A minibinder against an anaerobic ribonucleotide reductase-activating protein

A histidine stood on a helix of the target, beside a stretch of strand bearing valine, phenylalanine and leucine side chains, with charged residues around the margins. This was the site covered by a 63-residue helical minibinder, and the target was the anaerobic ribonucleoside-triphosphate reductase-activating protein from Actinomadura, or possibly one domain of it. All structures and binding outcomes described here came from computational prediction, and none was measured.

Target sequence: MTDEREKYGVSGERPRPGRNPPRGGTRPVRPPRPLRVHAFEPYSRANGPGTRAVVWLQGCTLACPGCFAPETHAGGGLEVTVDEMFAHIAVLGGRIEGVTITGGEPLQQFRPLLRLLGRIREETSLSALVLTGFGWDEIVRMPGAAALRERVDVLVAGRYERDLRLRRGLRGSSNKTVHLFTDRYTTSDLV

Starting binder: MISLKDFEKMLKSMGIEFDEKSLKFALRFYNSLRYGFGENGDEKEFDEIFRKYLRIWIAFRKR

The predicted pose of the binder on its target:
Amino acid sequence: MTDEREKYGVSGERPRPGRNPPRGGTRPVRPPRPLRVHAFEPYSRANGPGTRAVVWLQGCTLACPGCFAPETHAGGGLEVTVDEMFAHIAVLGGRIEGVTITGGEPLQQFRPLLRLLGRIREETSLSALVLTGFGWDEIVRMPGAAALRERVDVLVAGRYERDLRLRRGLRGSSNKTVHLFTDRYTTSDLV
Amino acid sequence: MISLKDFEKMLKSMGIEFDEKSLKFALRFYNSLRYGFGENGDEKEFDEIFRKYLRIWIAFRKR
């Protein structure tokens, strides 16, 4: 979408005094919220169908016992803008079929996650696969659930439960649910 | 798998110096890419991808 400054030229507009940022041509642009990232794996065959880039996000307050990636639970990580992360993904085009978002808890970074997924959907042919500890019943109640659903091919939802673990597959434990939002994959592709 | 110390030396020989967080992040990328390519992977292609990663990293971090 075209920036309003480029379209109409608002050089004469003055900001109004107030507690909120002024609107118009003089309004300061608030920097977009970055991702907090644990690791970026450019070439994985172990995290979903085919060869995929994997974004391991940092931070998780769900504290699932026996989680397979406890190193991603603490705060911190590296701040990576959505544009920077997208650039790393985009240069892999033709070498990968998709992107898997996992790590700590991706839905606890919801705004930058949705922006990244949006760019992937609109600017590439790569599939999007998201693993989340939130259950599907929780996710459907989230204000951005529709936006998430529109940007994701496969969602694996639910807390990892060690006592219900599966020996194989992306699902992880039998209490987790797999949601296919597009016809890109079948359940057999995810085992 | 290359150690953090040896990876830092390699980057310095290329004229690249990262802070500790960036270095650890870049090392994870490097090791993951090496594992994905495997023993018989095309070394020219590996190097091309890794150098693109470094260029993107530097471009965004120098702003």

In the starting model, binder helix 2 ran along target residues V37 to R45, while helix 3 lay against the target helix carrying E84, A87, H88 and V91 and reached the loop residue R95. Each variant was made from the best design so far, the baseline, and compared with it. Edits always refer to binder residues.

Variant 1. G36→P and Y53→F were made together. G36, in helix 2, had a backbone hydrogen bond to target R45, and Y53, in helix 3, rested against target H88. After these edits, the binder was predicted to bind much as before, and neither was kept. P36 lay against target Y43 in place of the bond to R45, while F53 still met H88. The new packing may have made up for the lost bond, although opposing effects of the two edits could not be excluded.

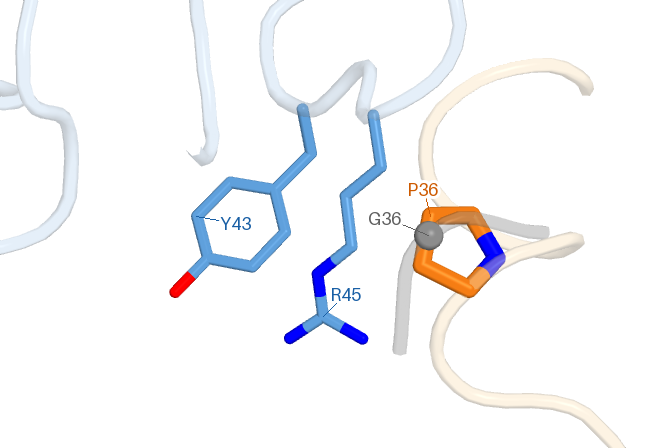
G36→P near target Y43 and R45, with the old side chain in gray, the new one in orange and target residues in blue, as in all the close-ups. Here and below, any dashes link polar atoms that lie close in one sampled model; the description keeps to bonds found in a majority of the models.

Variant 2. G38→A added a methyl group to a binder loop residue that had no lasting contact with the target. This variant matched the baseline in predicted binding and was set aside. A38 also stayed clear of the target, but the nearby bond from binder G36 to target R45 disappeared, suggesting that little depended on it.

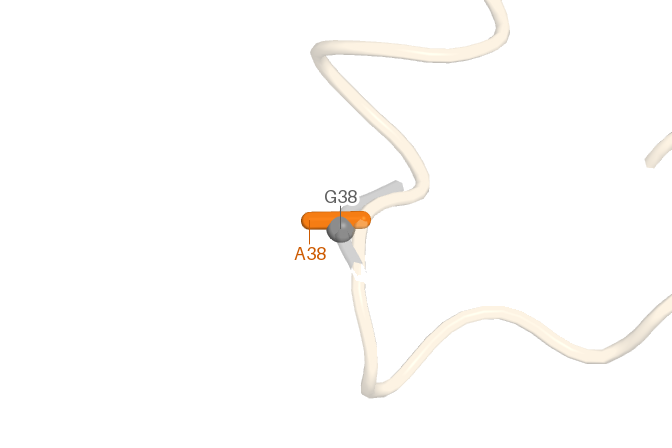
G38→A, with no target residue near enough to be drawn.

Variant 3. I16→V shortened another loop residue that lay away from the interface. In its presence, modelled binding appeared unaffected, and the baseline stood. V16 made no steady contact either, and the binder's fold presumably tolerated one carbon fewer there.

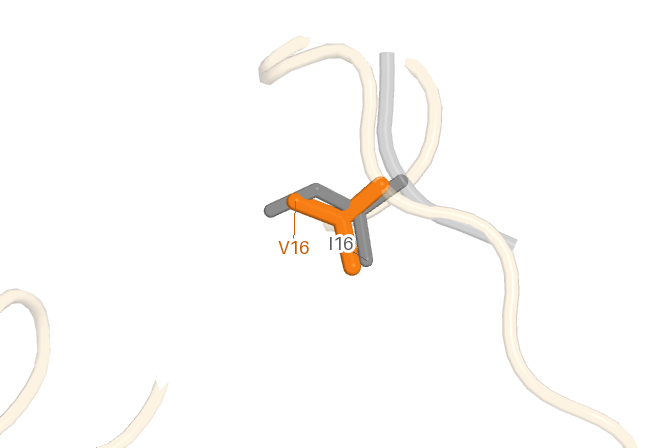
I16→V, with no target residue within drawing range.

Variant 4. Y53→F was paired with I56→V, both in helix 3. Y53 had leaned on target H88, and I56 on target A87, H88 and V91. The pair seemed favorable to predicted binding, and both edits entered the baseline. F53 and V56 touched the same residues as their predecessors, so the contacts did not explain the gain. Dropping a hydroxyl and a methyl group may have let the two helices settle together more comfortably. Y53→F had brought no net gain alongside G36→P, but neither edit here was tested alone, so the credit belonged to the pair.

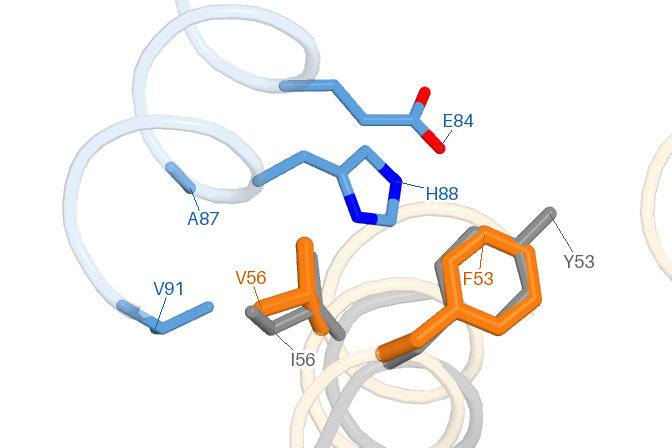
I56→V and Y53→F opposite target E84, A87, H88 and V91.

Variant 5. F60→R put a flexible, charged side chain near the end of helix 3, where the phenyl ring had covered target D83, E84 and A87. With this edit, the binder was expected to bind far less avidly, and F60 was retained. R60 formed a salt bridge with target E84 and a hydrogen bond to the backbone of target E79, but the whole pose shifted. Binder R28 gained a salt bridge to target E41, while binder K21, R28 and G36 lost their hydrogen bonds to target G77, H38 and R45. Complementary charge was apparently a poor substitute for a ring lying against this helix.

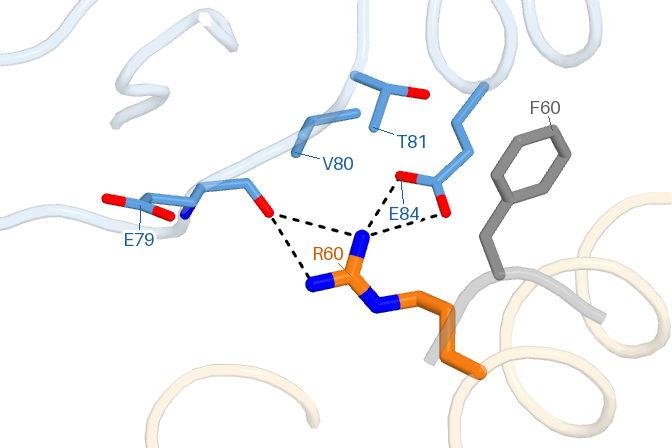
F60→R with target E79, V80, T81 and E84, the old binder superposed on the new pose.

Variant 6. F60→L replaced the same ring, which lay across target D83, E84 and A87, with a branched aliphatic group. After this edit, the binder was predicted to bind much more loosely, and the edit was dropped. L60 reached only E84. Binder W57 picked up target H88, but binder K21 lost its bond to target G77 and other packing loosened. Hydrophobicity alone did not seem sufficient at position 60, which pointed to the flat shape of the ring.

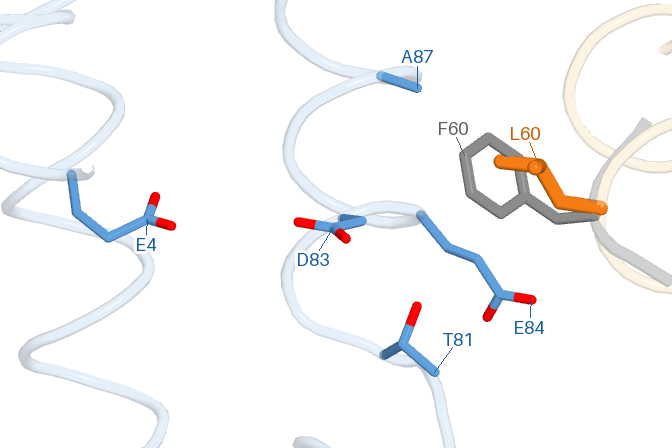
F60→L among target E4, T81, D83, E84 and A87.

Variant 7. W57→F reduced the size of a helix 3 aromatic residue that had rested on target L78. This variant outperformed the baseline in predicted binding and replaced it. F57 touched both L78 and H88, linking the target's strand to its helix. The smaller ring probably fitted that space better than the indole, enough to outweigh the loss of binder V56's contact with target V91, F60's with target A87 and R61's hydrogen bond to target E79.

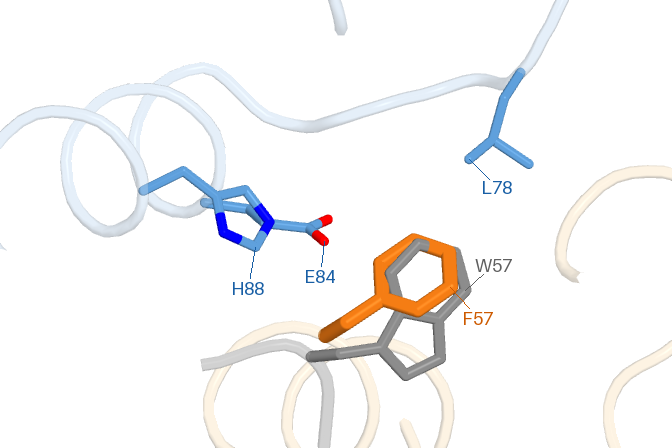
W57→F beside target L78, E84 and H88.

Variant 8. F29→R introduced a charge in the middle of helix 2, where the ring had been seated on target F40 and P42. In its presence, predicted binding appeared greatly diminished, and F29 stayed. The variant had no reliable docked pose, so no new contacts could be assigned. Phenylalanine and proline offer a nonpolar surface that suits an aromatic partner, and burying a guanidinium group there was probably costly.

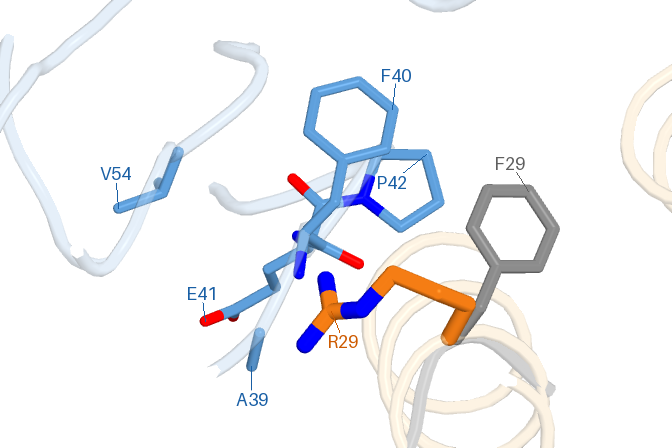
F29→R near target A39, F40, E41 and P42, the variant superposed on the earlier design's pose.

Variant 9. F37→V removed the ring that had lain against target Y43 at the end of helix 2. The edit seemed inconsequential for predicted binding and was not adopted. V37 still reached Y43, which also gained a hydrogen bond from binder E45. A modest hydrophobic group was apparently enough at this edge.

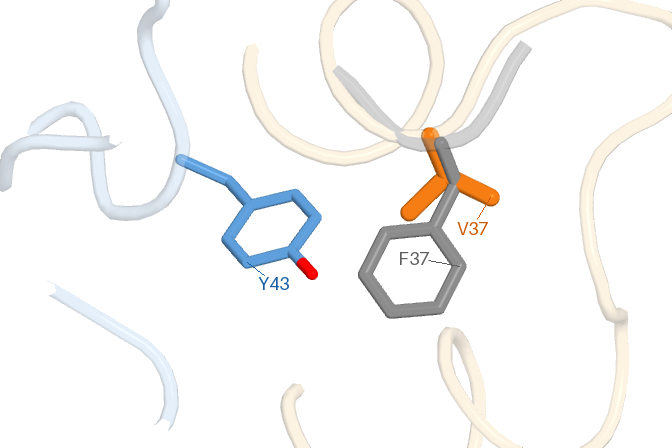
F37→V next to target Y43.

Variant 10. E45→T took away a helix 3 carboxylate that had formed a salt bridge with target R95. With this edit, the binder was expected to bind about as well as before, and the baseline was unchanged. T45 only grazed R95, and binder K52 no longer sat close to that like charge. Exposed salt bridges often contribute little, and binder E48 offered the arginine another partner.

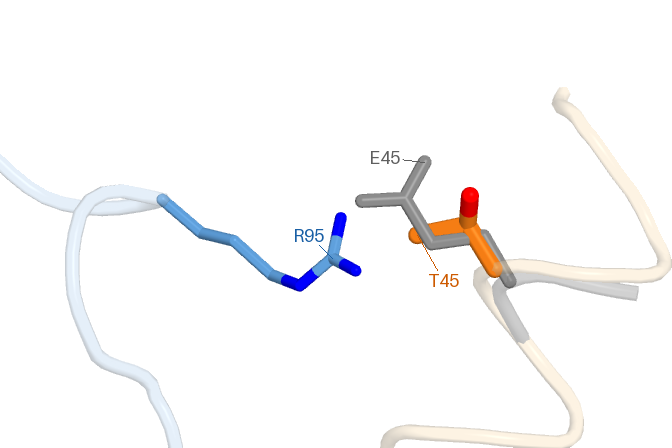
E45→T facing target R95.

Variant 11. F18→L and F57→H were combined. F18 was a loop residue without steady target contact, whereas F57 touched target L78 and H88. After both edits, predicted binding remained about level, and neither was carried forward. L18 stayed off the target, and H57 merely brushed L78, E84 and H88. Small gains elsewhere, including binder F60 on target A87 and R61 on target L78, may have compensated. Position 57 seemed to accept a single ring of either kind, at least in this combination.

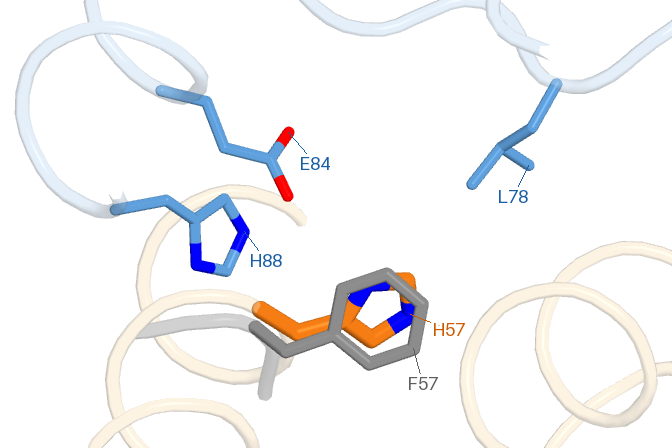
F57→H near target L78, E84 and H88.

Variant 12. K21→L changed a helix 2 lysine that, in this baseline, only skimmed target G77 and L78. The variant equalled the baseline in modelled binding and was not retained. L21 made a proper nonpolar contact with L78, but this peripheral packing presumably added little beyond what the lysine had offered.

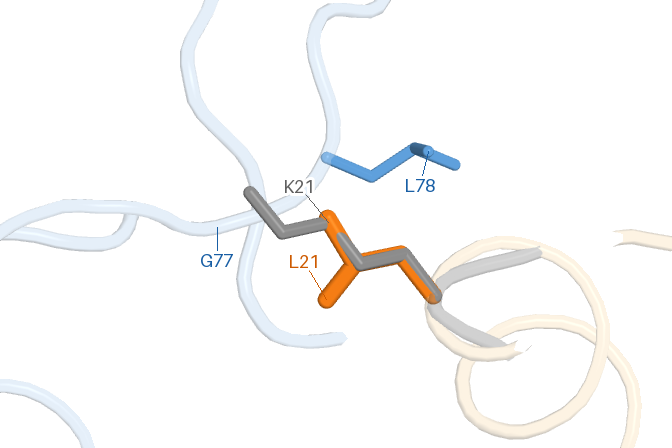
K21→L alongside target G77 and L78.

Variant 13. F25→Y added a hydroxyl to the helix 2 ring that spanned target V37, H38, A39, F40 and L78. In its presence, predicted binding appeared enhanced, and this variant became the baseline. Y25 kept V37, F40 and L78, gave up H38 and A39, and reached target H88, both packing against it and forming a hydrogen bond. Binder R28 exchanged its bond to the H38 backbone for a salt bridge with target E41, and binder F60 regained target A87 as V56 left H88. The likeliest explanation was that tyrosine preserved the hydrophobic core while giving the histidine a polar partner, though the neighboring adjustments may have helped.

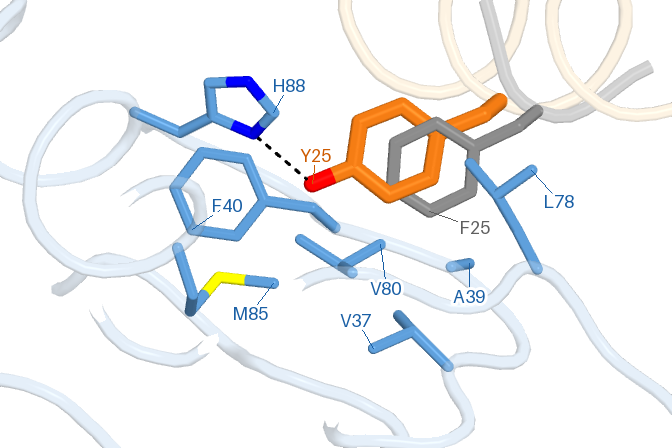
F25→Y among target V37, A39, F40, L78, V80, M85 and H88.

Variant 14. R61→W replaced an arginine at the end of helix 3 that bonded to the backbone of target E79 and paired with target E84. The edit seemed to make little difference to predicted binding, and R61 remained. W61 found no stable contact with the target. Since both polar interactions vanished without evident cost, they were probably too exposed to matter much.

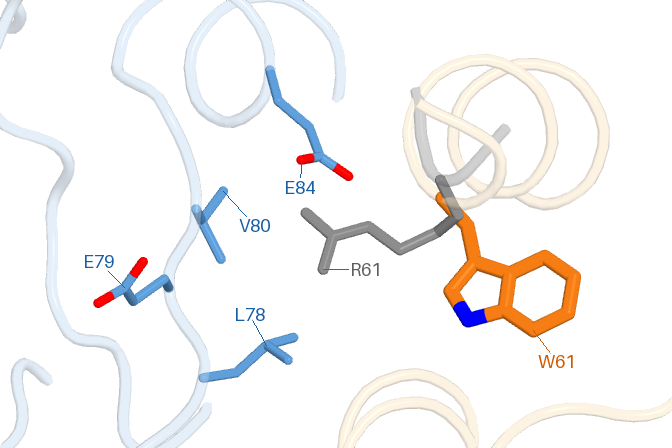
R61→W near target L78, E79, V80 and E84.

Variant 15. F29→Q and G36→E were made together in helix 2. F29 had covered target F40 and P42, and G36 had its backbone bond to target R45. With these edits, the binder was expected to bind far less avidly, and both were discarded. Q29 touched F40 and bonded to its backbone but left P42, while E36 met target Y43 and S44 and formed a salt bridge with R45. Binder Y25 lost F40 as well as its packing and hydrogen bond to H88. Given the result with F29→R, removal of the ring was the likelier cause, although G36→E could have contributed.

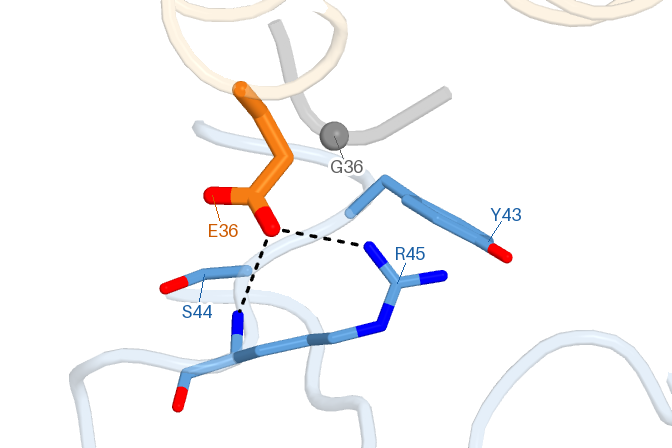
G36→E beside target Y43, S44 and R45.

Variant 16. I49→W and V56→H enlarged two residues of helix 3. I49 had lain against target R95, and V56 against target A87. After these edits, the binder was predicted to bind much more loosely, and the baseline was kept. No dependable pose emerged. Either ring might have crowded the facing target surface, and histidine also brought polarity to a nonpolar spot, but their effects could not be separated.

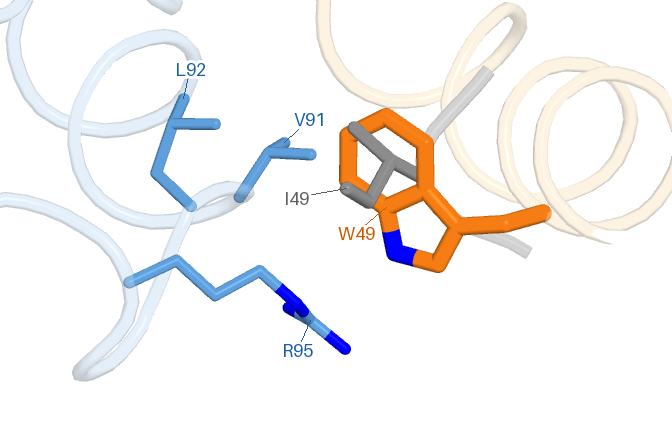
I49→W near target V91, L92 and R95, the variant superposed on the earlier design's pose.

Variant 17. R28→N was combined with F60→H. R28 had touched target A39 and formed a salt bridge with target E41, while F60 covered target D83, E84 and A87. This variant roughly matched the baseline in predicted binding and was not adopted. N28 made only glancing contact with A39, F40 and E41, so the salt bridge seemed dispensable. H60 packed against E84 alone, just as leucine had, so the contacts did not explain why it was tolerated. A flat aromatic ring may have been what mattered, although the baseline had changed and a second edit was present.

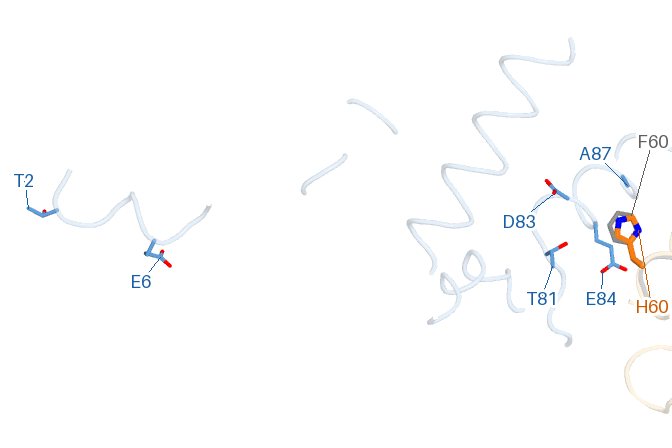
F60→H with target T2, E6, T81, D83, E84 and A87.

The best design overall was variant 13, carrying F25→Y, Y53→F, I56→V and W57→F. It was predicted to bind far better than the starting binder, and its interface was modelled with confidence.

Final binder: MISLKDFEKMLKSMGIEFDEKSLKYALRFYNSLRYGFGENGDEKEFDEIFRKFLRVFIAFRKR

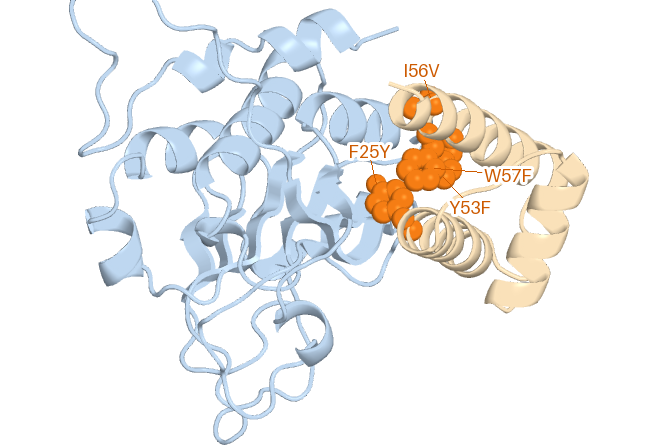
The final complex, with the target in pale blue, the binder in pale orange and the side chains that differ from the start as orange spheres.

The predictions favored an aromatic core fitted to target F40, P42, L78 and H88. On the binder, that meant tyrosine at 25 to pack on the strands and hydrogen-bond to H88, phenylalanine at 29 over F40 and P42, and a single ring rather than tryptophan at 57. Phenylalanine at 53 with valine at 56 suited the target helix, as a pair. Position 60 appeared to need a flat ring against E84, either phenylalanine or perhaps histidine. The rim was more forgiving, with binder positions 21, 28, 37, 45 and 61 each accepting a change at little predicted cost, and new salt bridges did not rescue variants that lost a key ring. The changes to avoid, by these predictions, were arginine and probably glutamine at 29, arginine or leucine at 60, and the combination of bulky rings at 49 and 56.